Scientist: The target is a DUF3846 domain-containing protein from Bacillota: MKILICEPGKHPYEKDIEHTLENLQKIVGGYIQAIYPYDEQVAVICNEDGIFLDLEWNRVVEKYGPIKGTFFICGLDFDDFCDLTDEQIKRYKKRFWNPEMLIPTPDGMIQVVISE

The starting antibody Fv, numbered sequentially along each chain, is: VH: EVKLHQSGAELVNPGASVKISCKAPGYLFKYFAMEWVKQRPGHGLEWIGEIQPDNGKTNYNEKFKDKATFTADTSSNTAYMQLSSLTSDDSAVYYCAKDRLKYWGQGTTVTVSS VL: DIELTQSPSSMYASLGERVTITCKASQDIYNRLNWFQQKPGKSPKTLIYHASNLLDGVPSRFSGSGSGQDYSLIISSLEFEDMGIYYCLQLYKFPYTFGGGTKLELK

Predicted complex (target, then binder):
Amino acid sequence: MKILICEPGKHPYEKDIEHTLENLQKIVGGYIQAIYPYDEQVAVICNEDGIFLDLEWNRVVEKYGPIKGTFFICGLDFDDFCDLTDEQIKRYKKRFWNPEMLIPTPDGMIQVVISE
Amino acid sequence: EVKLHQSGAELVNPGASVKISCKAPGYLFKYFAMEWVKQRPGHGLEWIGEIQPDNGKTNYNEKFKDKATFTADTSSNTAYMQLSSLTSDDSAVYYCAKDRLKYWGQGTTVTVSS
Amino acid sequence: DIELTQSPSSMYASLGERVTITCKASQDIYNRLNWFQQKPGKSPKTLIYHASNLLDGVPSRFSGSGSGQDYSLIISSLEFEDMGIYYCLQLYKFPYTFGGGTKLELK
């Protein structure tokens, strides 16, 4: 299964994995959560408890908010998670290319996109 | 829209067993625990426990560990809950749910006759 | 077990009114709280997860807030279809536990 991995402070990269629960859990560092922030058949997979763990802040994801720790994007159909298309990989690589600095304040989270 | 499909209503005798099924979409079935919940008037909602379909690992609410047994069949994307030694206290609506109770089945009514 | 206390147990509200329902946990649950709606004879429908995250397809008039032990569900402008019973649910520690519910009726 071809996926796009996004680690804190890094540019996203594609990887081909065998999509077993064990492999998905290894990538995110625990139990998985699926998020559906986009109007197409893709899922964002992150650590289910990540925002409550001692992990690095990663990115803000549409409709969900800030994510801690590594997450990945995969394709979705009714039977399984599936490959991203090459077009989707290109588009989501661009979307998440720049690392973000996320600063918690009493009034909420401040997002600073880091160019470099 | 995510849909979980449960088996139909059951009318059963005291002391018998019943097995409730719950089918989910393949990606949701394989990678997430199946949660089971009991609902009765006057007792609210109670979490019975969960099963991880990939490895068969279970977590039972202590209150239900001698009442409920979970199994899962990944080839059919179907989980099962067996309730044993039925009494009138087991008459309820039983729900399956997925992804930390974000998606719920339609419910299965179990009625234990006198 | 972690107890969840909802307030009020029931209420009447008018269309367009702002409605607030509260849930208090017996200990910190670190935002591991869902809100769901149940209409008579229907299955539960989850609205909010992780205290404040709106489930896809849920109207934006619903919102959740809170932290620690104290959480709220807010309906910014009540609509007729919002009548039903609202429950909170903690997912921090086994066994997962539910609030007693808040019945919301049209005034």
């Amino acid at each position: 299964m071809k996926i796009l991995i996004c680690e804190p402070g890094k540019h996203p990269y594609e990887k081909d994995i065998e999509h077993t629960l064990e492999n998905l859990q290894k990538i995110v560092g625990g139990y998985i959560q699926a998020i559906y922030p986009y109007d197409e058949q893709v899922a964002v997979i992150c650590n289910e408890d990540g925002i409550f763990l001692d992990l690095e802040w990663n990115r803000v994801v549409e409709k969900y908010g800030p994510i801690k720790g590594t997450f990945f994007i995969c394709g979705l159909d009714f039977d399984d998670f599936c490959d991203l298309t090459d077009e989707q990989i290109k588009r989501y690589k661009k979307r998440f290319w720049n690392p973000e600095m996320l600063i918690p304040t009493p009034d909420g989270m401040i997002q600073v996109v880091i160019s470099e | 829209e995510v849909k979980l499909h449960q088996s139909g209503a059951e009318l059963v005798n005291p002391g018998a067993s019943v097995k409730i099924s719950c089918k989910a979409p393949g990606y949701l079935f394989k990678y997430f625990a199946m949660e089971w919940v009991k609902q009765r008037p006057g007792h609210g909602l109670e979490w019975i426990g969960e099963i991880q379909p990939d490895n068969g690992k279970t977590n039972y609410n202590e209150k239900f560990k001698d009442k409920a047994t979970f199994t899962a069949d990944t080839s059919s994307n179907t989980a099962y809950m067996q309730l044993s030694s039925l009494t009138s206290d087991d008459s309820a609506v039983y729900y399956c749910a997925k992804d930390r109770l974000k998606y719920w089945g339609q419910g299965t009514t179990v009625t234990v006759s006198s | 077990d972690i107890e969840l206390t909802q307030s009020p147990s029931s209420m009447y509200a008018s269309l367009g009114e702002r409605v607030t329902i509260t849930c208090k946990a017996s200990q910190d649950i670190y935002n591991r709280l869902n809100w769901f709606q149940q209409k008579p004879g229907k299955s539960p429908k989850t609205l909010i997860y992780h205290a404040s995250n709106l489930l896809d397809g849920v109207p934006s008039r619903f919102s959740g807030s809170g932290s620690g032990q104290d959480y709220s569900l807010i309906i910014s402008s009540l609509e007729f279809e919002d009548m039903g019973i609202y429950y909170c649910l903690q997912l921090y520690k086994f066994p997962y536990t539910f609030g007693g519910g808040t019945k919301l009726e049209l005034k």

Colleague: All the structures and binding outcomes here are computational estimates, and none has been measured.

Scientist: Would a candidate with heavy Tyr27Phe and Tyr31Leu be preferred over the starting sequence?

Colleague: No, it is predicted to bind far worse. In CDR-H1, heavy Tyr27 rests against target Leu76, Asp80 and Phe81. Heavy Tyr31 lies against target His19, Thr20, Leu21, Leu24, Asp80 and Phe81, and hydrogen-bonds to Asp80 and the His19 backbone. The edits remove both hydroxyls and one ring, and no reliable pose emerges, so the start remains the parent sequence.

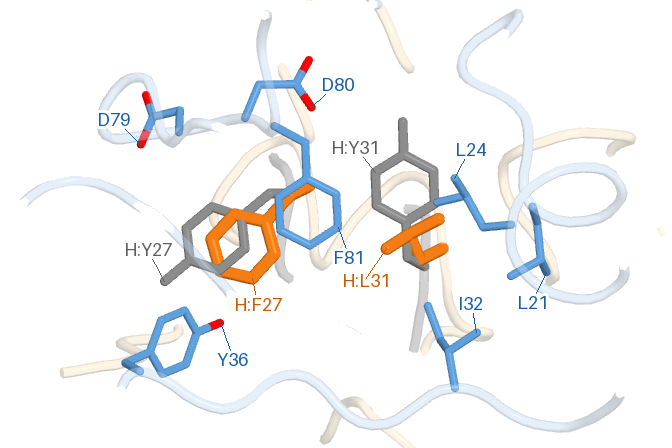
Heavy Tyr27Phe and Tyr31Leu near target Leu21, Leu24, Asp80 and Phe81, with old side chains gray, new ones orange and target residues blue. Only one of the repeated predictions is pictured each time, with dashes for its possible hydrogen bonds; the description keeps to bonds found in a majority of the models.

Scientist: How would you characterise the effect of light Tyr30Glu with Arg32Asn?

Colleague: Very unfavourable in the prediction, so the parent sequence stays. In CDR-L1, light Tyr30 only grazes target Phe52, while light Arg32 leans on it and forms a salt bridge with target Asp49. The candidate has no dependable pose. Removing a positive charge and adding a negative one plausibly suits this acidic surface poorly.

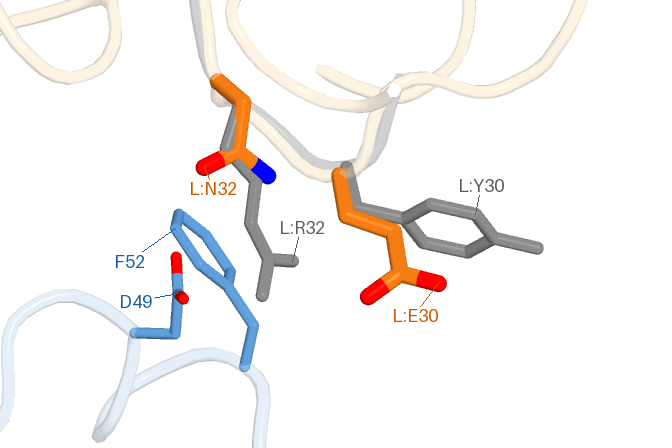
Light Tyr30Glu and Arg32Asn, laid onto the parent sequence's pose, by target Asp49 and Phe52.

Scientist: What do heavy Tyr27Phe and Asp99Met do to the interaction?

Colleague: They are predicted to loosen it greatly, and both are dropped. Heavy Tyr27 loses its hydroxyl beside target Leu76, Asp80 and Phe81, while heavy Asp99, in CDR-H3, has no consistent target contact to lose. The binding arrangement becomes uncertain, and the contacts don't reveal which edit is responsible.

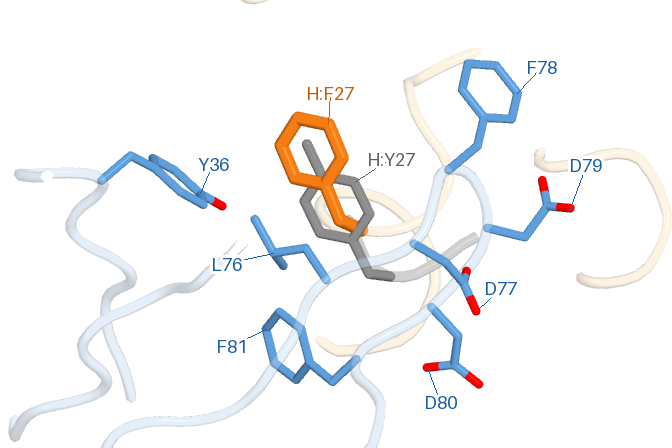
Heavy Tyr27Phe near target Tyr36, Leu76, Asp80 and Phe81.

Scientist: Does a candidate with heavy Leu28Ile and Asp54Glu lose affinity?

Colleague: No, it gains predicted affinity and becomes the parent sequence. Heavy Leu28 has no stable contact, and isoleucine just brushes target Tyr36. In CDR-H2, heavy Asp54 sits against target Leu21; glutamate keeps that contact and adds a hydrogen bond to the Leu21 backbone. Its extra methylene may supply the reach, though either edit could contribute to the gain.

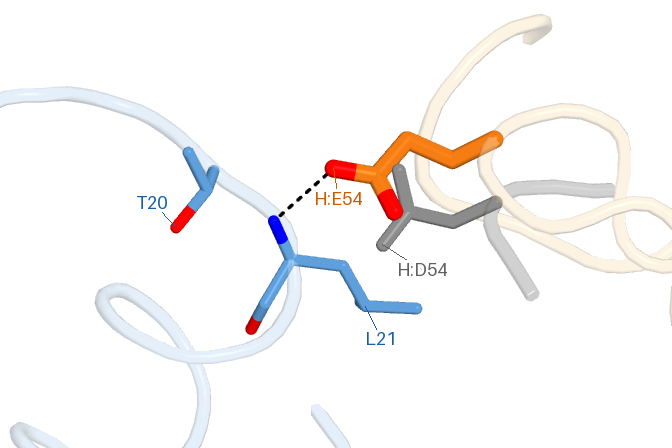
Heavy Asp54Glu beside target Thr20 and Leu21.

Scientist: Are heavy Gly26Asp and Asn55Thr expected to increase affinity?

Colleague: No, a large decrease is expected, and we keep the parent sequence. Heavy Gly26 makes a backbone-to-backbone hydrogen bond with target Phe78, and heavy Asn55 hardly meets target Leu21. The candidate can't be placed with confidence. Aspartate might restrict the loop where glycine allows freedom, or repel nearby target Asp79 and Asp80.

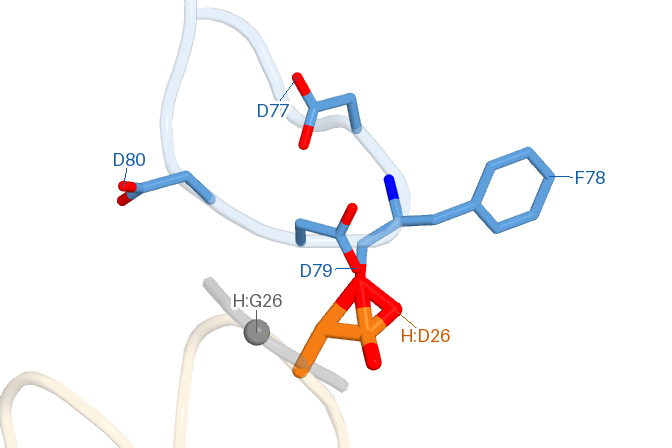
Heavy Gly26Asp by target Asp77, Phe78, Asp79 and Asp80.

Scientist: I'm thinking about heavy Tyr31Phe with Asp99Phe. Worth it?

Colleague: Probably not; binding is predicted to fall sharply, so neither is kept. Heavy position 31 retains a ring but loses the hydroxyl available for bonding to target His19 and Asp80. Heavy Asp99 sits close to target Glu48, so replacing it might relieve repulsion, yet no credible pose results. Perhaps CDR-H3 needs that aspartate for its shape, but the pair leaves the cause open.

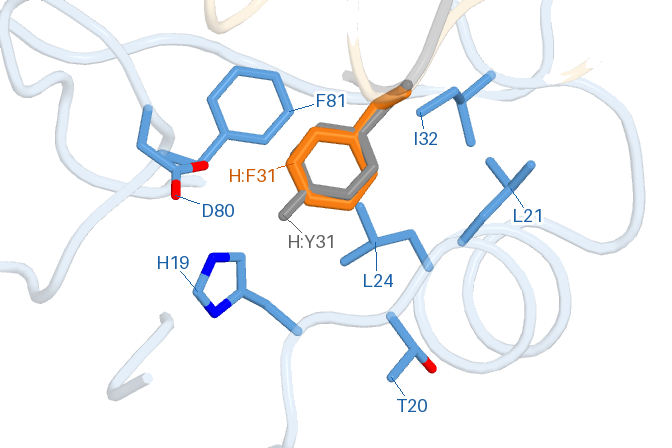
Heavy Tyr31Phe among target His19, Leu21, Leu24, Asp80 and Phe81.

Scientist: Would heavy Tyr31Ser with Lys102Asn be preferred over the parent sequence?

Colleague: No, the parent sequence is predicted to bind far better, and it stays. Serine is too small to replace the heavy Tyr31 ring against target Leu21, Leu24 and Phe81. Asparagine cannot reproduce the salt bridge from heavy Lys102, in CDR-H3, to target Glu48. Either loss could explain why no convincing pose appears.

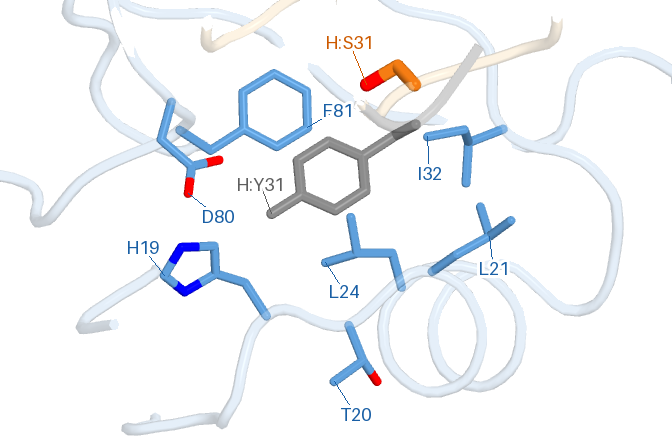
Heavy Tyr31Ser, laid onto the parent sequence's pose, near target Leu21, Leu24 and Phe81.

Scientist: What is the effect of heavy Lys30Ser with Phe32Met?

Colleague: Modelled binding suffers badly, and both are discarded. In CDR-H1, heavy Lys30 forms a salt bridge with target Asp80, and heavy Phe32 presses on target Ile32. The candidate gives up the charge and trades a rigid ring for a flexible chain. Its pose is unresolved, possibly because the loop loses two supports at once.

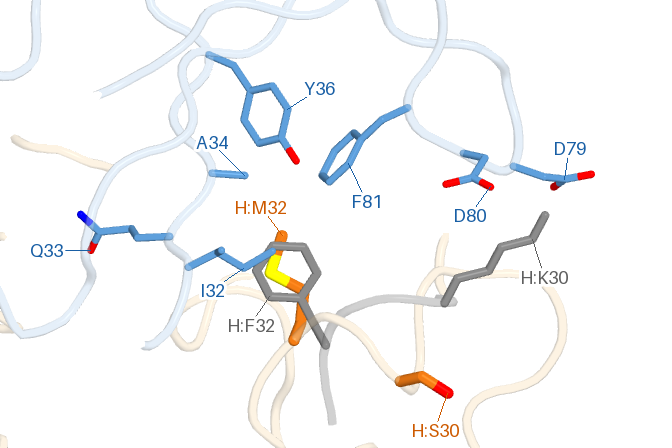
Heavy Lys30Ser and Phe32Met near target Ile32, Ala34, Asp80 and Phe81.

Scientist: What do heavy Ile28Gln and Tyr31Thr do to the interaction?

Colleague: They loosen it severely in the prediction, leaving the parent sequence in place. Heavy Ile28 only skims target Tyr36, whereas heavy Tyr31 covers target Leu21, Leu24 and Phe81. No trustworthy pose forms. I suspect small, polar threonine covers that hydrophobic patch poorly, though glutamine may also matter.

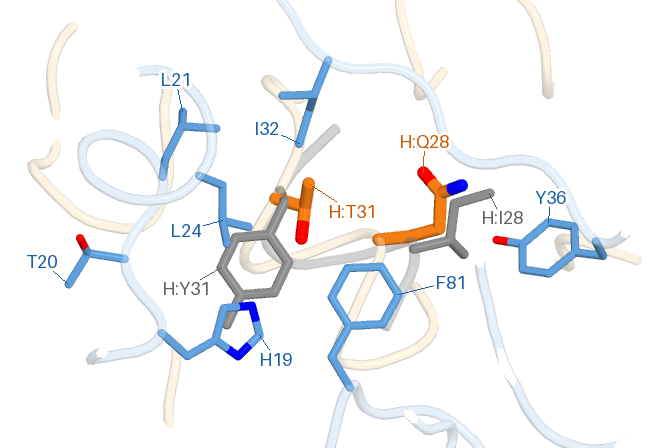
Heavy Ile28Gln and Tyr31Thr near target Leu21, Leu24, Tyr36 and Phe81.

Scientist: Do heavy Tyr27Leu and Tyr31Phe cost affinity?

Colleague: No, predicted affinity rises, and this becomes the parent sequence. Heavy Phe31 lacks the tyrosine's hydrogen bonds but nestles against target His19, Thr20, Leu21, Leu24 and Phe81. Heavy Leu27 gives up its predecessor's contacts with target Tyr36, Leu76, Asp80 and Phe81, only grazing Asp79. Heavy Gly26 loses its bond to target Phe78, while heavy Ile28 now meets target Leu76, Asp79 and Asp80.

The loop appears to settle differently. Since heavy Tyr31Phe fares badly alongside Asp99Phe, its hydroxyl seems dispensable in at least this setting, and the credit belongs to the pair.

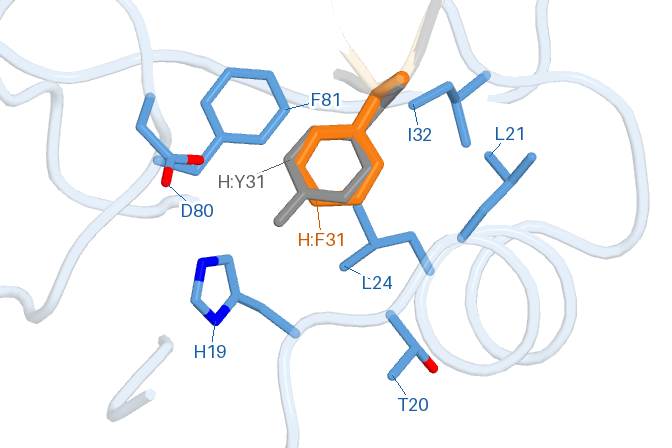
Heavy Tyr31Phe against target His19, Thr20, Leu21, Leu24 and Phe81.

Scientist: Should light Arg32His with His50Phe increase affinity?

Colleague: No, a decrease is expected, so we pass over them. Light His32 hydrogen-bonds to target Asp49 but lacks arginine's salt bridge and its contact with target Phe52. In CDR-L2, light Phe50 still lies against target Glu48 and Phe52, but cannot make histidine's hydrogen bonds to the Glu48 side chain and backbone. Heavy Lys102 also loses its bridge to that glutamate. Shape alone seems insufficient here.

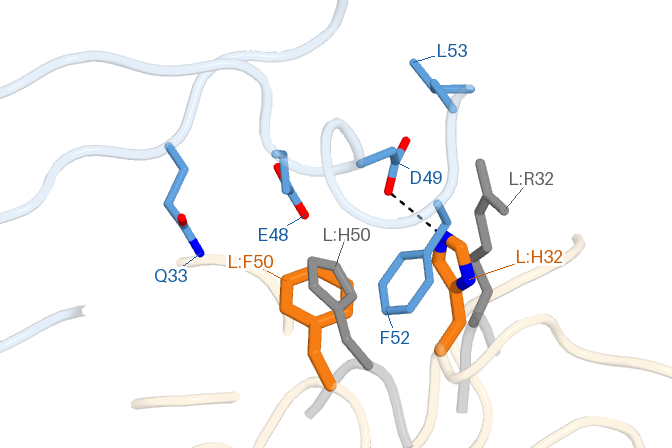
Light Arg32His and His50Phe by target Glu48, Asp49 and Phe52.

Scientist: Is heavy Phe29Trp with Arg100Leu worth trying?

Colleague: Probably not; a steep fall in binding is predicted, and the parent sequence stands. Heavy Phe29 has only a glancing contact with target Asp79. Heavy Arg100, in CDR-H3, lies along target Glu48 and pairs with Asp49. The candidate has no well-defined pose. Leucine offers those acids no charge, and the larger tryptophan could disturb CDR-H1.

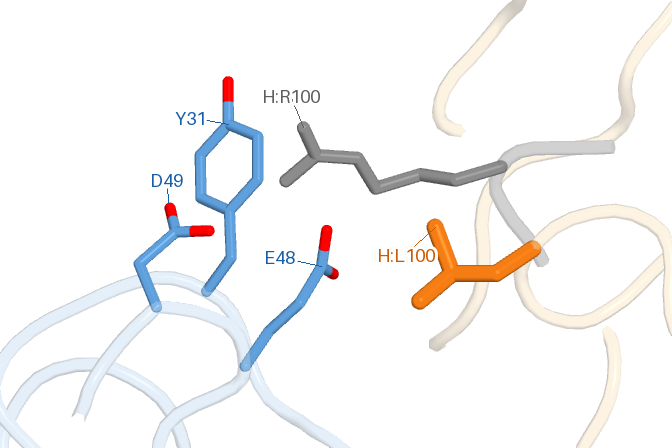
Heavy Arg100Leu near target Tyr31, Glu48 and Asp49.

Scientist: Would heavy Phe31Tyr with light Arg32Trp be preferred?

Colleague: No, the parent sequence is far ahead in predicted binding and is retained. The heavy edit restores a hydroxyl near target Leu21, Leu24 and Phe81, while the light edit removes the salt bridge to target Asp49. No reliable pose remains. Earlier parent sequences accommodate that tyrosine, so I suspect the lost arginine more, although heavy position 27 has since changed.

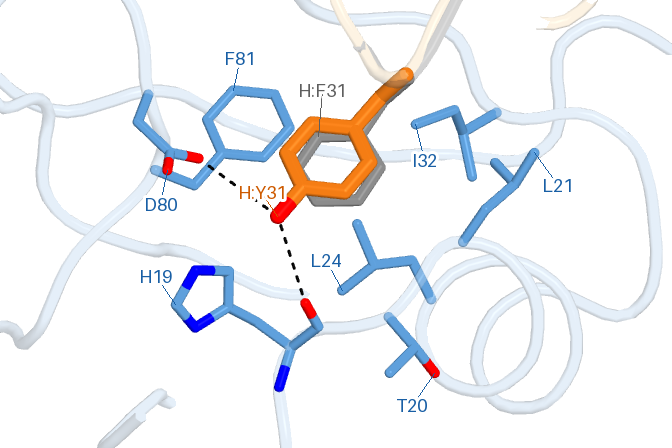
Heavy Phe31Tyr near target His19, Leu21, Leu24, Asp80 and Phe81.

Scientist: How would you characterise heavy Lys102Arg alone?

Colleague: Favourable: predicted binding improves, and it joins the parent sequence. Both residues form a salt bridge with target Glu48, but arginine's broad guanidinium group may engage the carboxylate better. Elsewhere, heavy Glu54 regains its hydrogen bond to the target Leu21 backbone. This time the gain can be assigned to one edit.

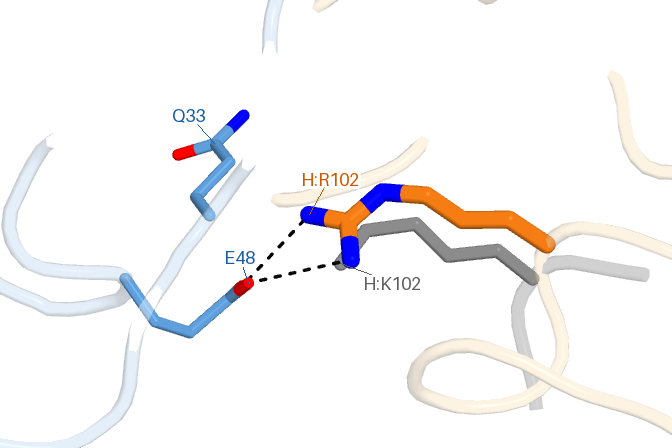
Heavy Lys102Arg beside target Gln33 and Glu48.

Scientist: What do light Tyr30Pro and Asn31Gly do to the interaction?

Colleague: They are predicted to tighten it, and both carry forward. Light Pro30 grazes target Phe52 as tyrosine does, and light Gly31 touches it less than asparagine. The gains lie elsewhere: light His50 reaches target Ile51, and heavy Arg100 re-forms its salt bridge with target Asp49. Proline and glycine may reshape CDR-L1 so that its neighbours fit better, but the local contacts don't explain the improvement.

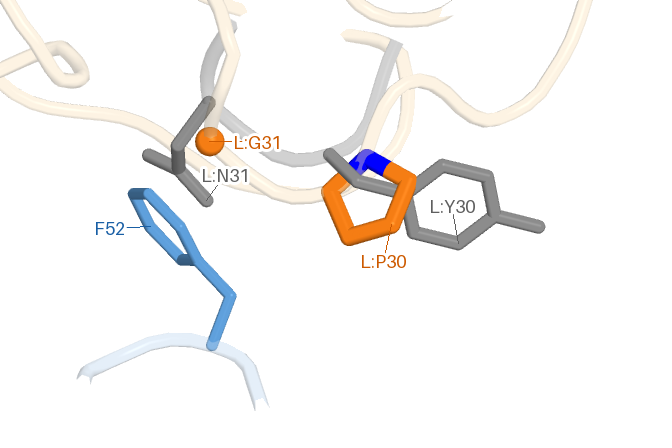
Light Tyr30Pro and Asn31Gly beside target Phe52.

Scientist: Does heavy Gln52Leu with light His50Tyr lose affinity?

Colleague: Yes, a great deal in the prediction, so both are set aside. In CDR-H2, heavy Leu52 meets target Leu21 just as glutamine does. Light Tyr50 keeps only target Phe52, losing histidine's contact with Ile51 and its packing and hydrogen bonds with Glu48. The bridges from heavy Arg100 to target Asp49 and heavy Arg102 to target Glu48 also vanish. The larger ring may disrupt this polar network.

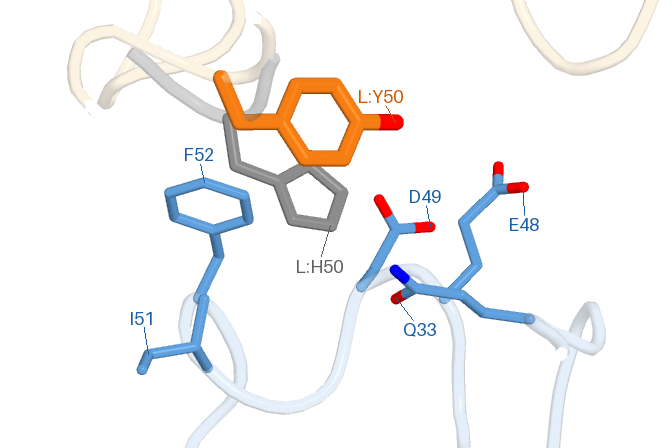
Light His50Tyr near target Glu48, Asp49, Ile51 and Phe52.

Scientist: Is heavy Phe29Asp expected to increase affinity?

Colleague: No, a large decrease is expected, and the parent sequence holds. Heavy Phe29 scarcely touches target Asp79, yet this edit alone leaves no credible pose. Target contacts don't account for that. Phenylalanine here commonly tucks into the antibody and supports CDR-H1, a role aspartate would probably fill poorly.

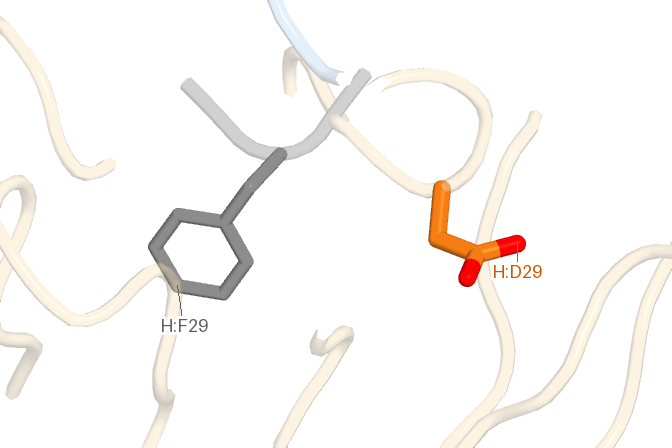
Heavy Phe29Asp laid onto the parent sequence's pose, with no target residue close enough to draw.

Scientist: Which sequence comes out best overall?

Colleague: The one with heavy Tyr27Leu, Leu28Ile, Tyr31Phe, Asp54Glu and Lys102Arg, plus light Tyr30Pro and Asn31Gly. It has a confidently modelled interface and is predicted to bind far better than the start.

Its sequence is: VH: EVKLHQSGAELVNPGASVKISCKAPGLIFKFFAMEWVKQRPGHGLEWIGEIQPENGKTNYNEKFKDKATFTADTSSNTAYMQLSSLTSDDSAVYYCAKDRLRYWGQGTTVTVSS VL: DIELTQSPSSMYASLGERVTITCKASQDIPGRLNWFQQKPGKSPKTLIYHASNLLDGVPSRFSGSGSGQDYSLIISSLEFEDMGIYYCLQLYKFPYTFGGGTKLELK

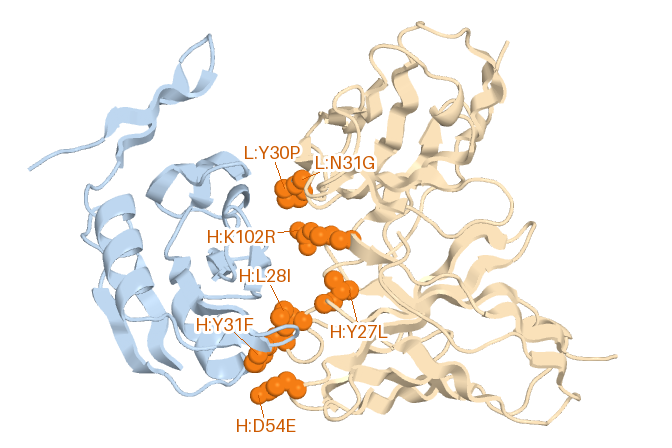
The whole final complex, with the target pale blue, the binder pale orange and side chains that differ from the start as orange spheres.

Scientist: So what does this target want from a binder?

Colleague: The predictions favour hydrophobic cover bordered by polar partners. An aromatic ring at heavy 31 covers target Leu21, Leu24 and Phe81, with phenylalanine favoured alongside heavy Leu27. Heavy Phe32 meets target Ile32, Ala34 and Phe81, and heavy Ile28 lies over target Asp79, Asp80 and Phe81. Around them, heavy Glu54 bonds to the target Leu21 backbone, heavy Lys30 pairs with target Asp80, and framework heavy Asn77 hydrogen-bonds to target Asp79.

At target Glu48 and Asp49, they favour positive charge from arginines at heavy 100, heavy 102 and light 32. Light His50 adds a compact, hydrogen-bonding ring that also reaches target Ile51 and Phe52, with proline and glycine favoured together at light 30 and 31.

They argue against removing those charges, putting a non-aromatic residue at heavy 31 or enlarging light His50, though that evidence comes from paired edits. They also favour leaving heavy Gly26, Phe29 and Asp99 alone, since a residue with little target contact may still hold a loop in shape.